# Variants of an antibody Fv against a DUF1905 domain-containing protein

Target, a DUF1905 domain-containing protein: MEHIFTAKIERFEMQGGWHYVLVPIELSKPLEYLAINFGFIAVNAKIGSSSWETSLLPKGDGRHFIALPAKIRSKEKLSRGTEIEVSFETRTGKKK

Starting Fv, with its heavy chain (HC) and light chain (LC) each numbered sequentially: VH: EVTLKESGPALVKPTQTLTLTCTFSGFSFNDRRAYIGWIRQPPGKALEWLANINAFDRKSYNPSLKNRLTISKDTSKNQVVLTMTNMDPVDTATYYCARGNALGIEVWGQGTMVTVSS VL: DIQMTQSPSSLSASVGDRVTITCLASEDIMFFLAWYQQKPGKAPKLLIYAADRLHSGVPSRFSGSGSGTDYTLTISSLQPEDFATYYCQQGFGKAATFGGGTKVEIK

Predicted structure:
Amino acid sequence: MEHIFTAKIERFEMQGGWHYVLVPIELSKPLEYLAINFGFIAVNAKIGSSSWETSLLPKGDGRHFIALPAKIRSKEKLSRGTEIEVSFETRTGKKK
Amino acid sequence: EVTLKESGPALVKPTQTLTLTCTFSGFSFNDRRAYIGWIRQPPGKALEWLANINAFDRKSYNPSLKNRLTISKDTSKNQVVLTMTNMDPVDTATYYCARGNALGIEVWGQGTMVTVSS
Amino acid sequence: DIQMTQSPSSLSASVGDRVTITCLASEDIMFFLAWYQQKPGKAPKLLIYAADRLHSGVPSRFSGSGSGTDYTLTISSLQPEDFATYYCQQGFGKAATFGGGTKVEIK
């Protein structure tokens, strides 16, 4: 099942902090039963023409985020503060 | 106030199965972000993670030990139980129950020393 | 498994010194890294979570930094109560792993 949302690209304030988008809680909360490891929900994410394997990552406050690798940001011309449409599908527990 | 307390035998003979119980209070297993798990430390050596379990009964094990470990929970008793089979003197360590998540382990029990010898 | 290489394994320093301890992860762990202090006979205590966030009640002389594979714990002015062994731990991989520890002793 594909999930779609619009989010603003943010960056963690630490040195070398990651760019990310915050997943709406109405999308992530029902998926928490799929979490593996220490709260990671395996997904395939899509932005524009790019698709990649990643996870909904726990932020520590009950929210999840999708990290935006530099390779994806460069290809899709993404920067902090841009609003983008993100889609994802959960991966089955059969795949790592 | 969140508390964790380990209980189990102080002495185990080689080849026996160790059973450790962690009794907790001050929080509910309904916290979906938290894991309760076990970490051990041989005398004078580094910490080694063993296993954890969450509210959805999702379990994770140290790959080098997973054939020997079973973790389970009993939410009605506020307990998490670890079993470790085929104990050996090298498994002599302090065993800690702990609560945390991917970002850090915030609550530790006092630990229980388990000696494995004939 | 993600290996955590912690250095140095031990160090001697004087009260008031700036102390730096490093951990190298075998792969990118983002910011899923914590630092612990352990005194003899005691359970570890969380100092730093999420790489650079100070845990409640921890003195401000402790700080964490780093990202990717390289992480650092800094004690800006060493105090007598800071004699302990310090551990890093990653929470990103399938298994949590700890560094080998750094014993901090007074010179």

No binding measurements were used here; all structures and outcomes were predicted.

## HC Y35 and the LC loops

In round 1, HC Y35L + LC F31V + LC F32L gave a large predicted impairment of binding. HC Y35 had packed against target F38 and G39 and hydrogen-bonded to the G39 backbone. In CDR-L1, LC F31 had met target F12, M14 and F65, while LC F32 had covered target F40, L57, P58 and F65. The variant could not be placed reliably. Smaller aliphatic side chains plausibly covered this hydrophobic surface poorly, although no single edit could be blamed.

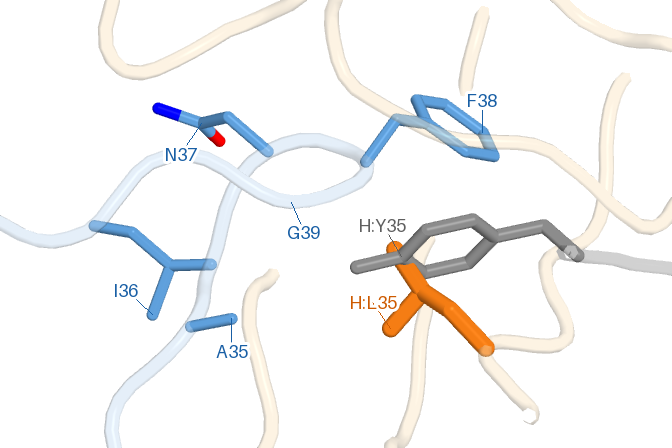
HC Y35L is shown with target A35, I36, N37, F38 and G39 (old side chain gray, new one orange, target residues blue). Here and below, any dashes link polar atoms that lie close in one sampled model; a bond that most other predictions lack is treated as absent in the text.

With HC Y35Q + LC D28F + LC G93V in round 2, the Fv was expected to bind far less strongly than the baseline, the best design so far. The edits removed the HC Y35 ring, replaced the aspartate lying against target W18, and enlarged a CDR-L3 glycine that had grazed target N37 and F38. No dependable pose emerged, and the effects could not be separated.

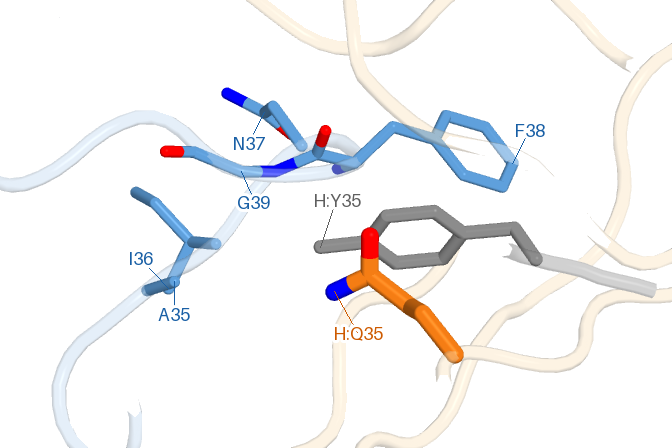
HC Y35Q is shown with target A35, I36, N37, F38 and G39.

Relative to the baseline, LC G93T in round 3 made the Fv a far poorer predicted binder. The glycine's faint contacts did not explain this, and the new pose was uncertain. The loop may have needed glycine's backbone freedom or lacked room for a branched side chain, either of which would also fit the valine variant.

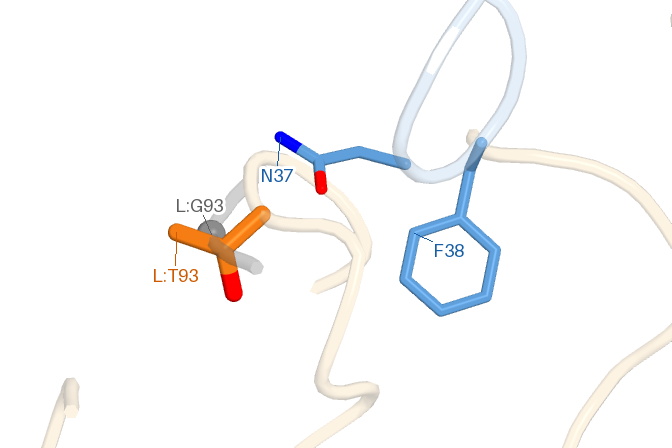
LC G93T is overlaid on the baseline pose beside target N37 and F38.

## Aromatic contacts of CDR-H2 and CDR-L1

Round 4, HC F56Y, was predicted to be a neutral change and was not retained. Both rings rested on the target helix at E32 and Y33, suggesting that the added hydroxyl was tolerated but contributed little.

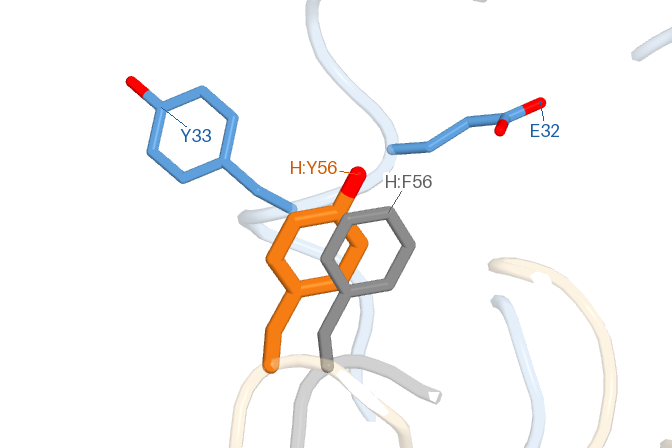
HC F56Y is shown with target E32 and Y33.

LC F32N, applied in round 5, yielded a much looser binder in the model. Without the ring that had spanned target F40, L57, P58 and F65, no convincing pose was found. A small polar amide was presumably a poor partner for this nonpolar patch.

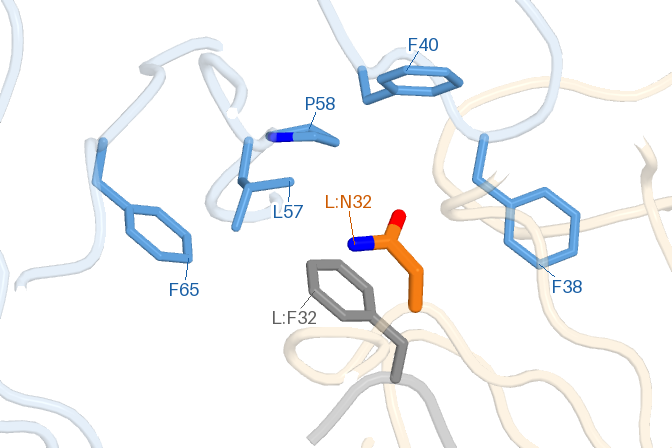
LC F32N is shown with target F38, F40, L57, P58 and F65.

When LC F31Y was made in round 6, predicted binding was comparable, and the baseline stood. Tyrosine preserved the packing against target F12, M14 and F65, so either ring appeared adequate.

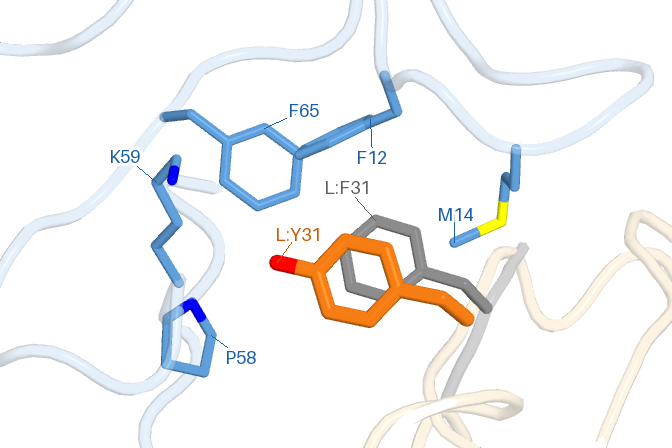
LC F31Y is shown with target F12, M14, P58, K59 and F65.

## The HC loops and CDR-L3

In round 7, HC R32W + HC F56G + HC L103D gave a predicted impairment. HC R32, in CDR-H1, had lain against target E32 and near the like charge of target K29. HC F56 had covered the helix, and HC L103, in CDR-H3, had touched target G60. The new contacts were unresolved, but lost packing may have outweighed any relief of charge repulsion.

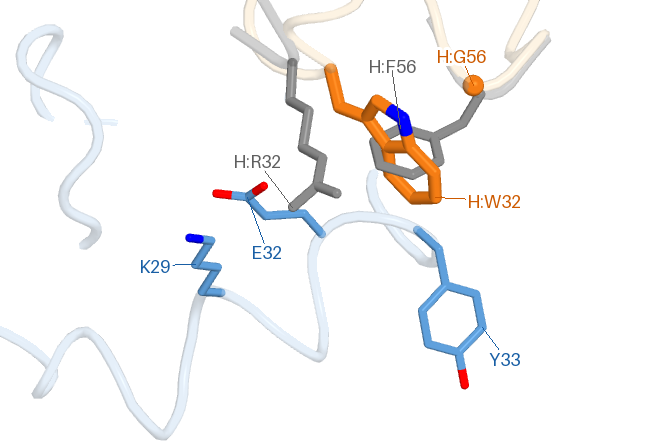
HC R32W and HC F56G are overlaid on the baseline pose beside target K29, E32 and Y33.

With HC N52D in round 8, the Fv was expected to bind about as strongly, and the edit was not kept. Aspartate met target F38 as the similarly sized asparagine had, suggesting that shape mattered more than charge here. LC M30 also gained contact with target A67, without evident benefit.

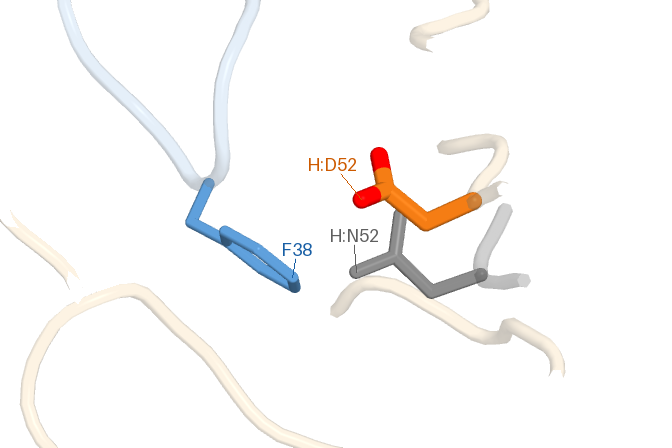
HC N52D is shown with target F38.

Relative to the baseline, LC F92G in round 9 made the Fv a far poorer predicted binder. This CDR-L3 ring had packed against target F40, and the variant had no reliable placement. Loss of aromatic packing, perhaps with added loop flexibility, was the likely cause.

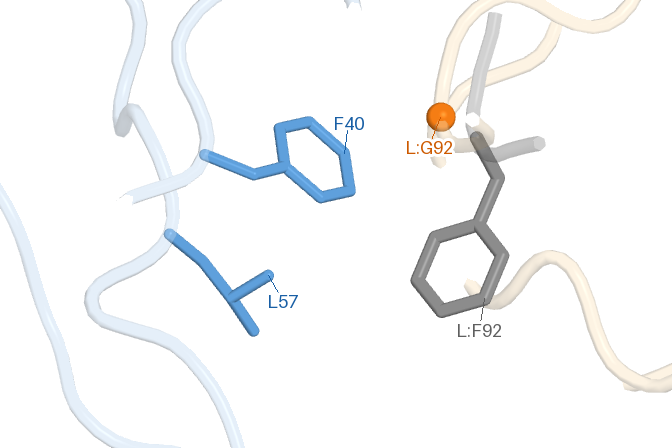
LC F92G is overlaid on the baseline pose beside target F40 and L57.

## CDR-L1 at target W18 and P58

Round 10, LC M30I, was predicted to give a better binder and became the baseline. Methionine had reached target W18, L57 and F65, whereas isoleucine kept only W18 in this model. Framework residue LC S67 gained a hydrogen bond to the target G16 backbone. The shorter, less flexible side chain may have let the LC seat more favorably.

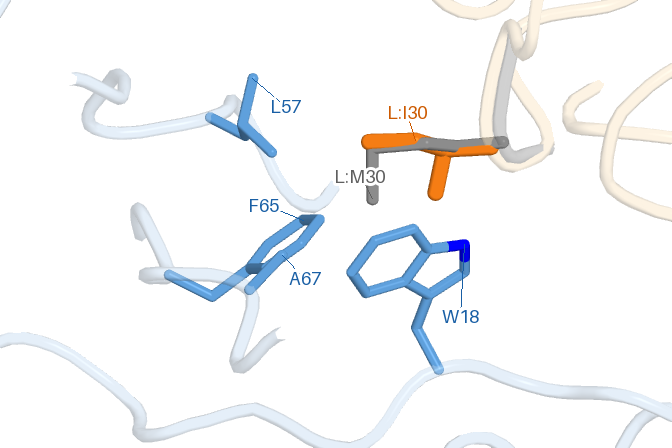
LC M30I is shown with target W18, L57, F65 and A67.

LC F32Y, applied in round 11, yielded a tighter predicted binder and was carried forward with LC M30I. The ring remained against target F40 and P58 and added a hydrogen bond to the P58 backbone. Its contacts with target L57 and F65 receded, as did one between HC Y35 and target N37. Unlike leucine or asparagine, tyrosine apparently offered both an aromatic face and a well-placed polar tip.

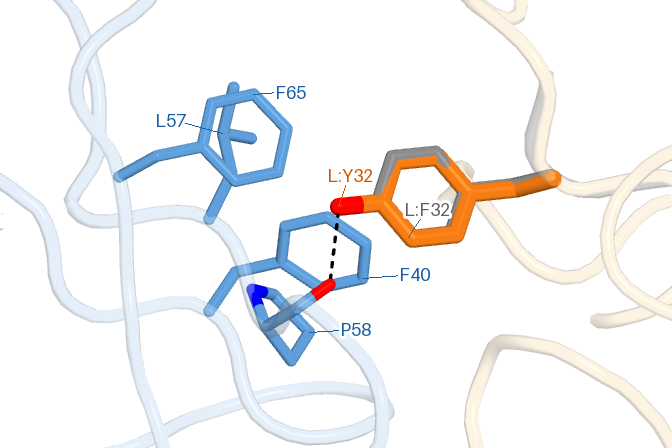
LC F32Y is shown with target F40, L57, P58 and F65.

## The CDR3 loops and their surroundings

When HC L103D + LC D28L + LC A96F was made in round 12, predicted binding was far poorer. The original residues had contacted target G60, W18 and F38, respectively, and the variant could not be positioned with confidence. Crowding at target F38 or burial of the new charge may have contributed, but neither was tested alone.

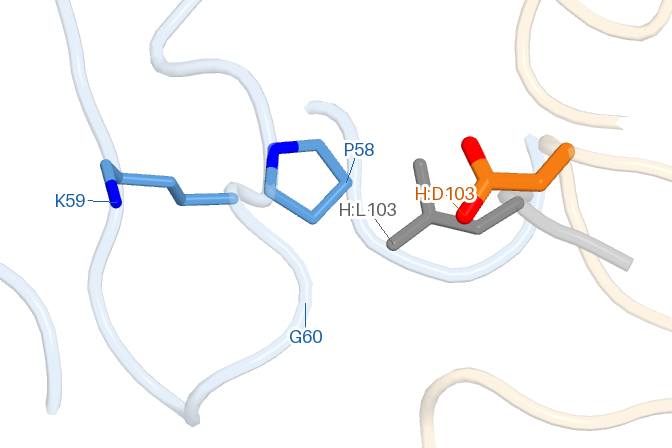
HC L103D is shown with target P58, K59 and G60.

In round 13, LC D52R gave a predicted impairment. The CDR-L2 aspartate had only brushed target M14, whereas arginine packed against it, and HC Y35 regained target N37. These added contacts did not explain the decline.

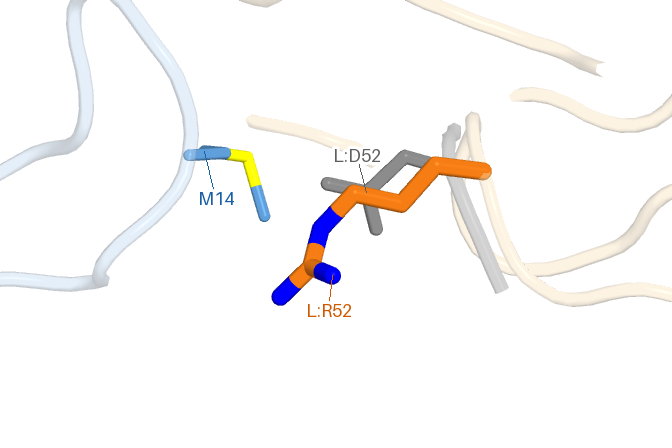
LC D52R is shown with target M14.

With HC A102W in round 14, the Fv was expected to bind less strongly. The CDR-H3 alanine had fitted against target F38 and F40. Tryptophan reached target E32, F38, G39, P58 and H64 but left F40. Meanwhile, HC Y35 lost its packing and hydrogen bond at target G39, and HC N52 lost target F38. The bulky indole seemed to gain contacts at its neighbors' expense.

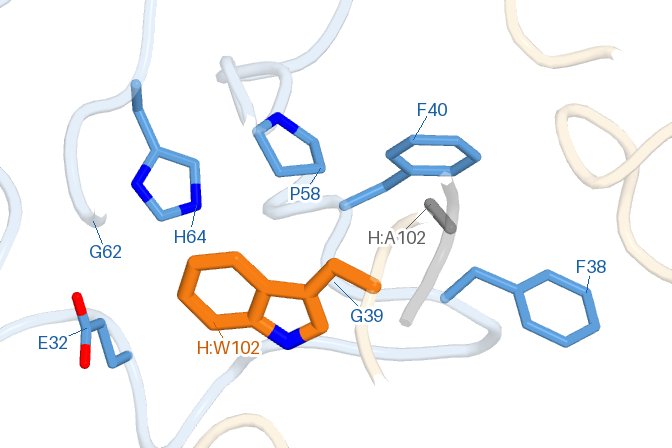
HC A102W is shown with target E32, F38, G39, F40, P58, G62 and H64.

Relative to the baseline, LC I30F + LC K94F + LC A95F in round 15 made the Fv a poorer predicted binder. LC F30 added target A67 to W18 and L57, both of which isoleucine touched in this baseline. LC position 94 shifted from target N37 to I36, and position 95 exchanged a glancing contact with target F38 for one with N37. HC R32 gained packing against target K29, and the LC G93 backbone hydrogen-bonded to target N37, but LC S67 lost its bond to the target Q15 backbone. Together, the added rings may have disturbed the seating of the LC.

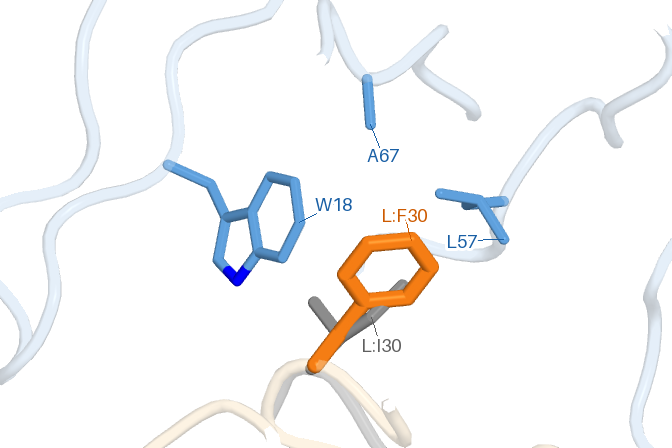
LC I30F is shown with target W18, L57 and A67.

Round 16, HC N54R + HC N101T + LC G91S, was predicted to give a better binder, and all three edits were retained. LC S91 packed against target F38, where glycine had only skimmed F38 and F40. HC R54 lightly touched target A35, N37, F38 and G39, whereas HC N54 and both residues at HC position 101 lacked stable contacts. HC Y35 lost its packing and hydrogen bond at target G39, and HC F56 lost target E32. Closer enclosure of target F38 was a possible explanation, but the gain could be assigned only to the combination.

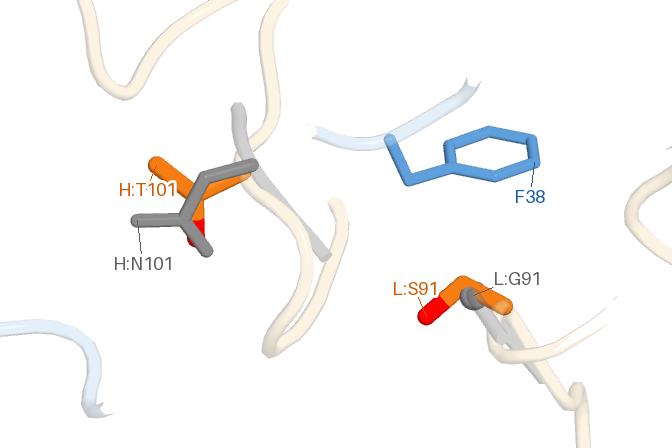
LC G91S and HC N101T are shown with target F38.

## The whole interface

The best design combined HC N54R + HC N101T + LC M30I + LC F32Y + LC G91S. It was predicted to bind far better than the starting Fv, with a confidently modelled interface.

Final Fv: VH: EVTLKESGPALVKPTQTLTLTCTFSGFSFNDRRAYIGWIRQPPGKALEWLANIRAFDRKSYNPSLKNRLTISKDTSKNQVVLTMTNMDPVDTATYYCARGTALGIEVWGQGTMVTVSS VL: DIQMTQSPSSLSASVGDRVTITCLASEDIIFYLAWYQQKPGKAPKLLIYAADRLHSGVPSRFSGSGSGTDYTLTISSLQPEDFATYYCQQSFGKAATFGGGTKVEIK

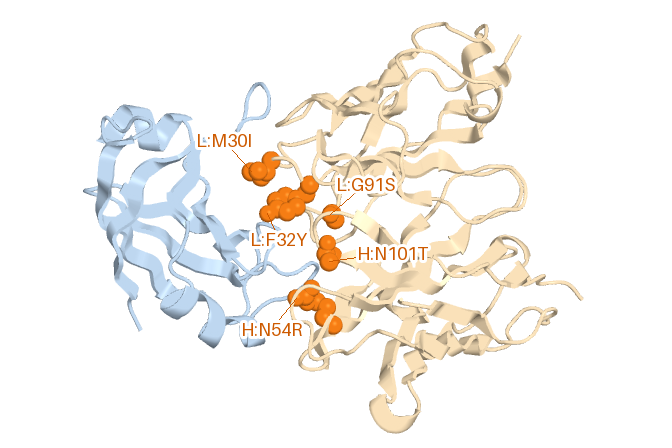
The final complex is shown with the target pale blue, the Fv pale orange and side chains that differ from the start as orange spheres.

The predictions favored a binder that surrounded target F38, here with HC Y35, W49, N52 and A102 and LC S91 and A96, and that laid aromatic rings on the adjoining hydrophobic surface. Single edits best supported phenylalanine at LC 92, against target F40, and tyrosine at LC 32, which also hydrogen-bonded to the target P58 backbone. Isoleucine was preferred to methionine at LC 30, beside target W18. Phenylalanine and tyrosine served equally at LC 31 and HC 56, as did asparagine and aspartate at HC 52.

Polar contacts, none tested by a single edit, completed the final model. HC R32 formed a salt bridge with target E32, LC D28 hydrogen-bonded to target W18, and HC R58, HC S60 and LC S67 hydrogen-bonded to the target backbone.

The predictions disfavored removing the rings at LC 32 or 92, a branched residue in place of LC G93, tryptophan at HC 102 and arginine at LC 52. Extra aromatic bulk at LC 94 to 96 also fared poorly, although it was tried only in combinations. Overall, they favored keeping the aromatic anchors and leaving the CDR3 residues beside target F38 small.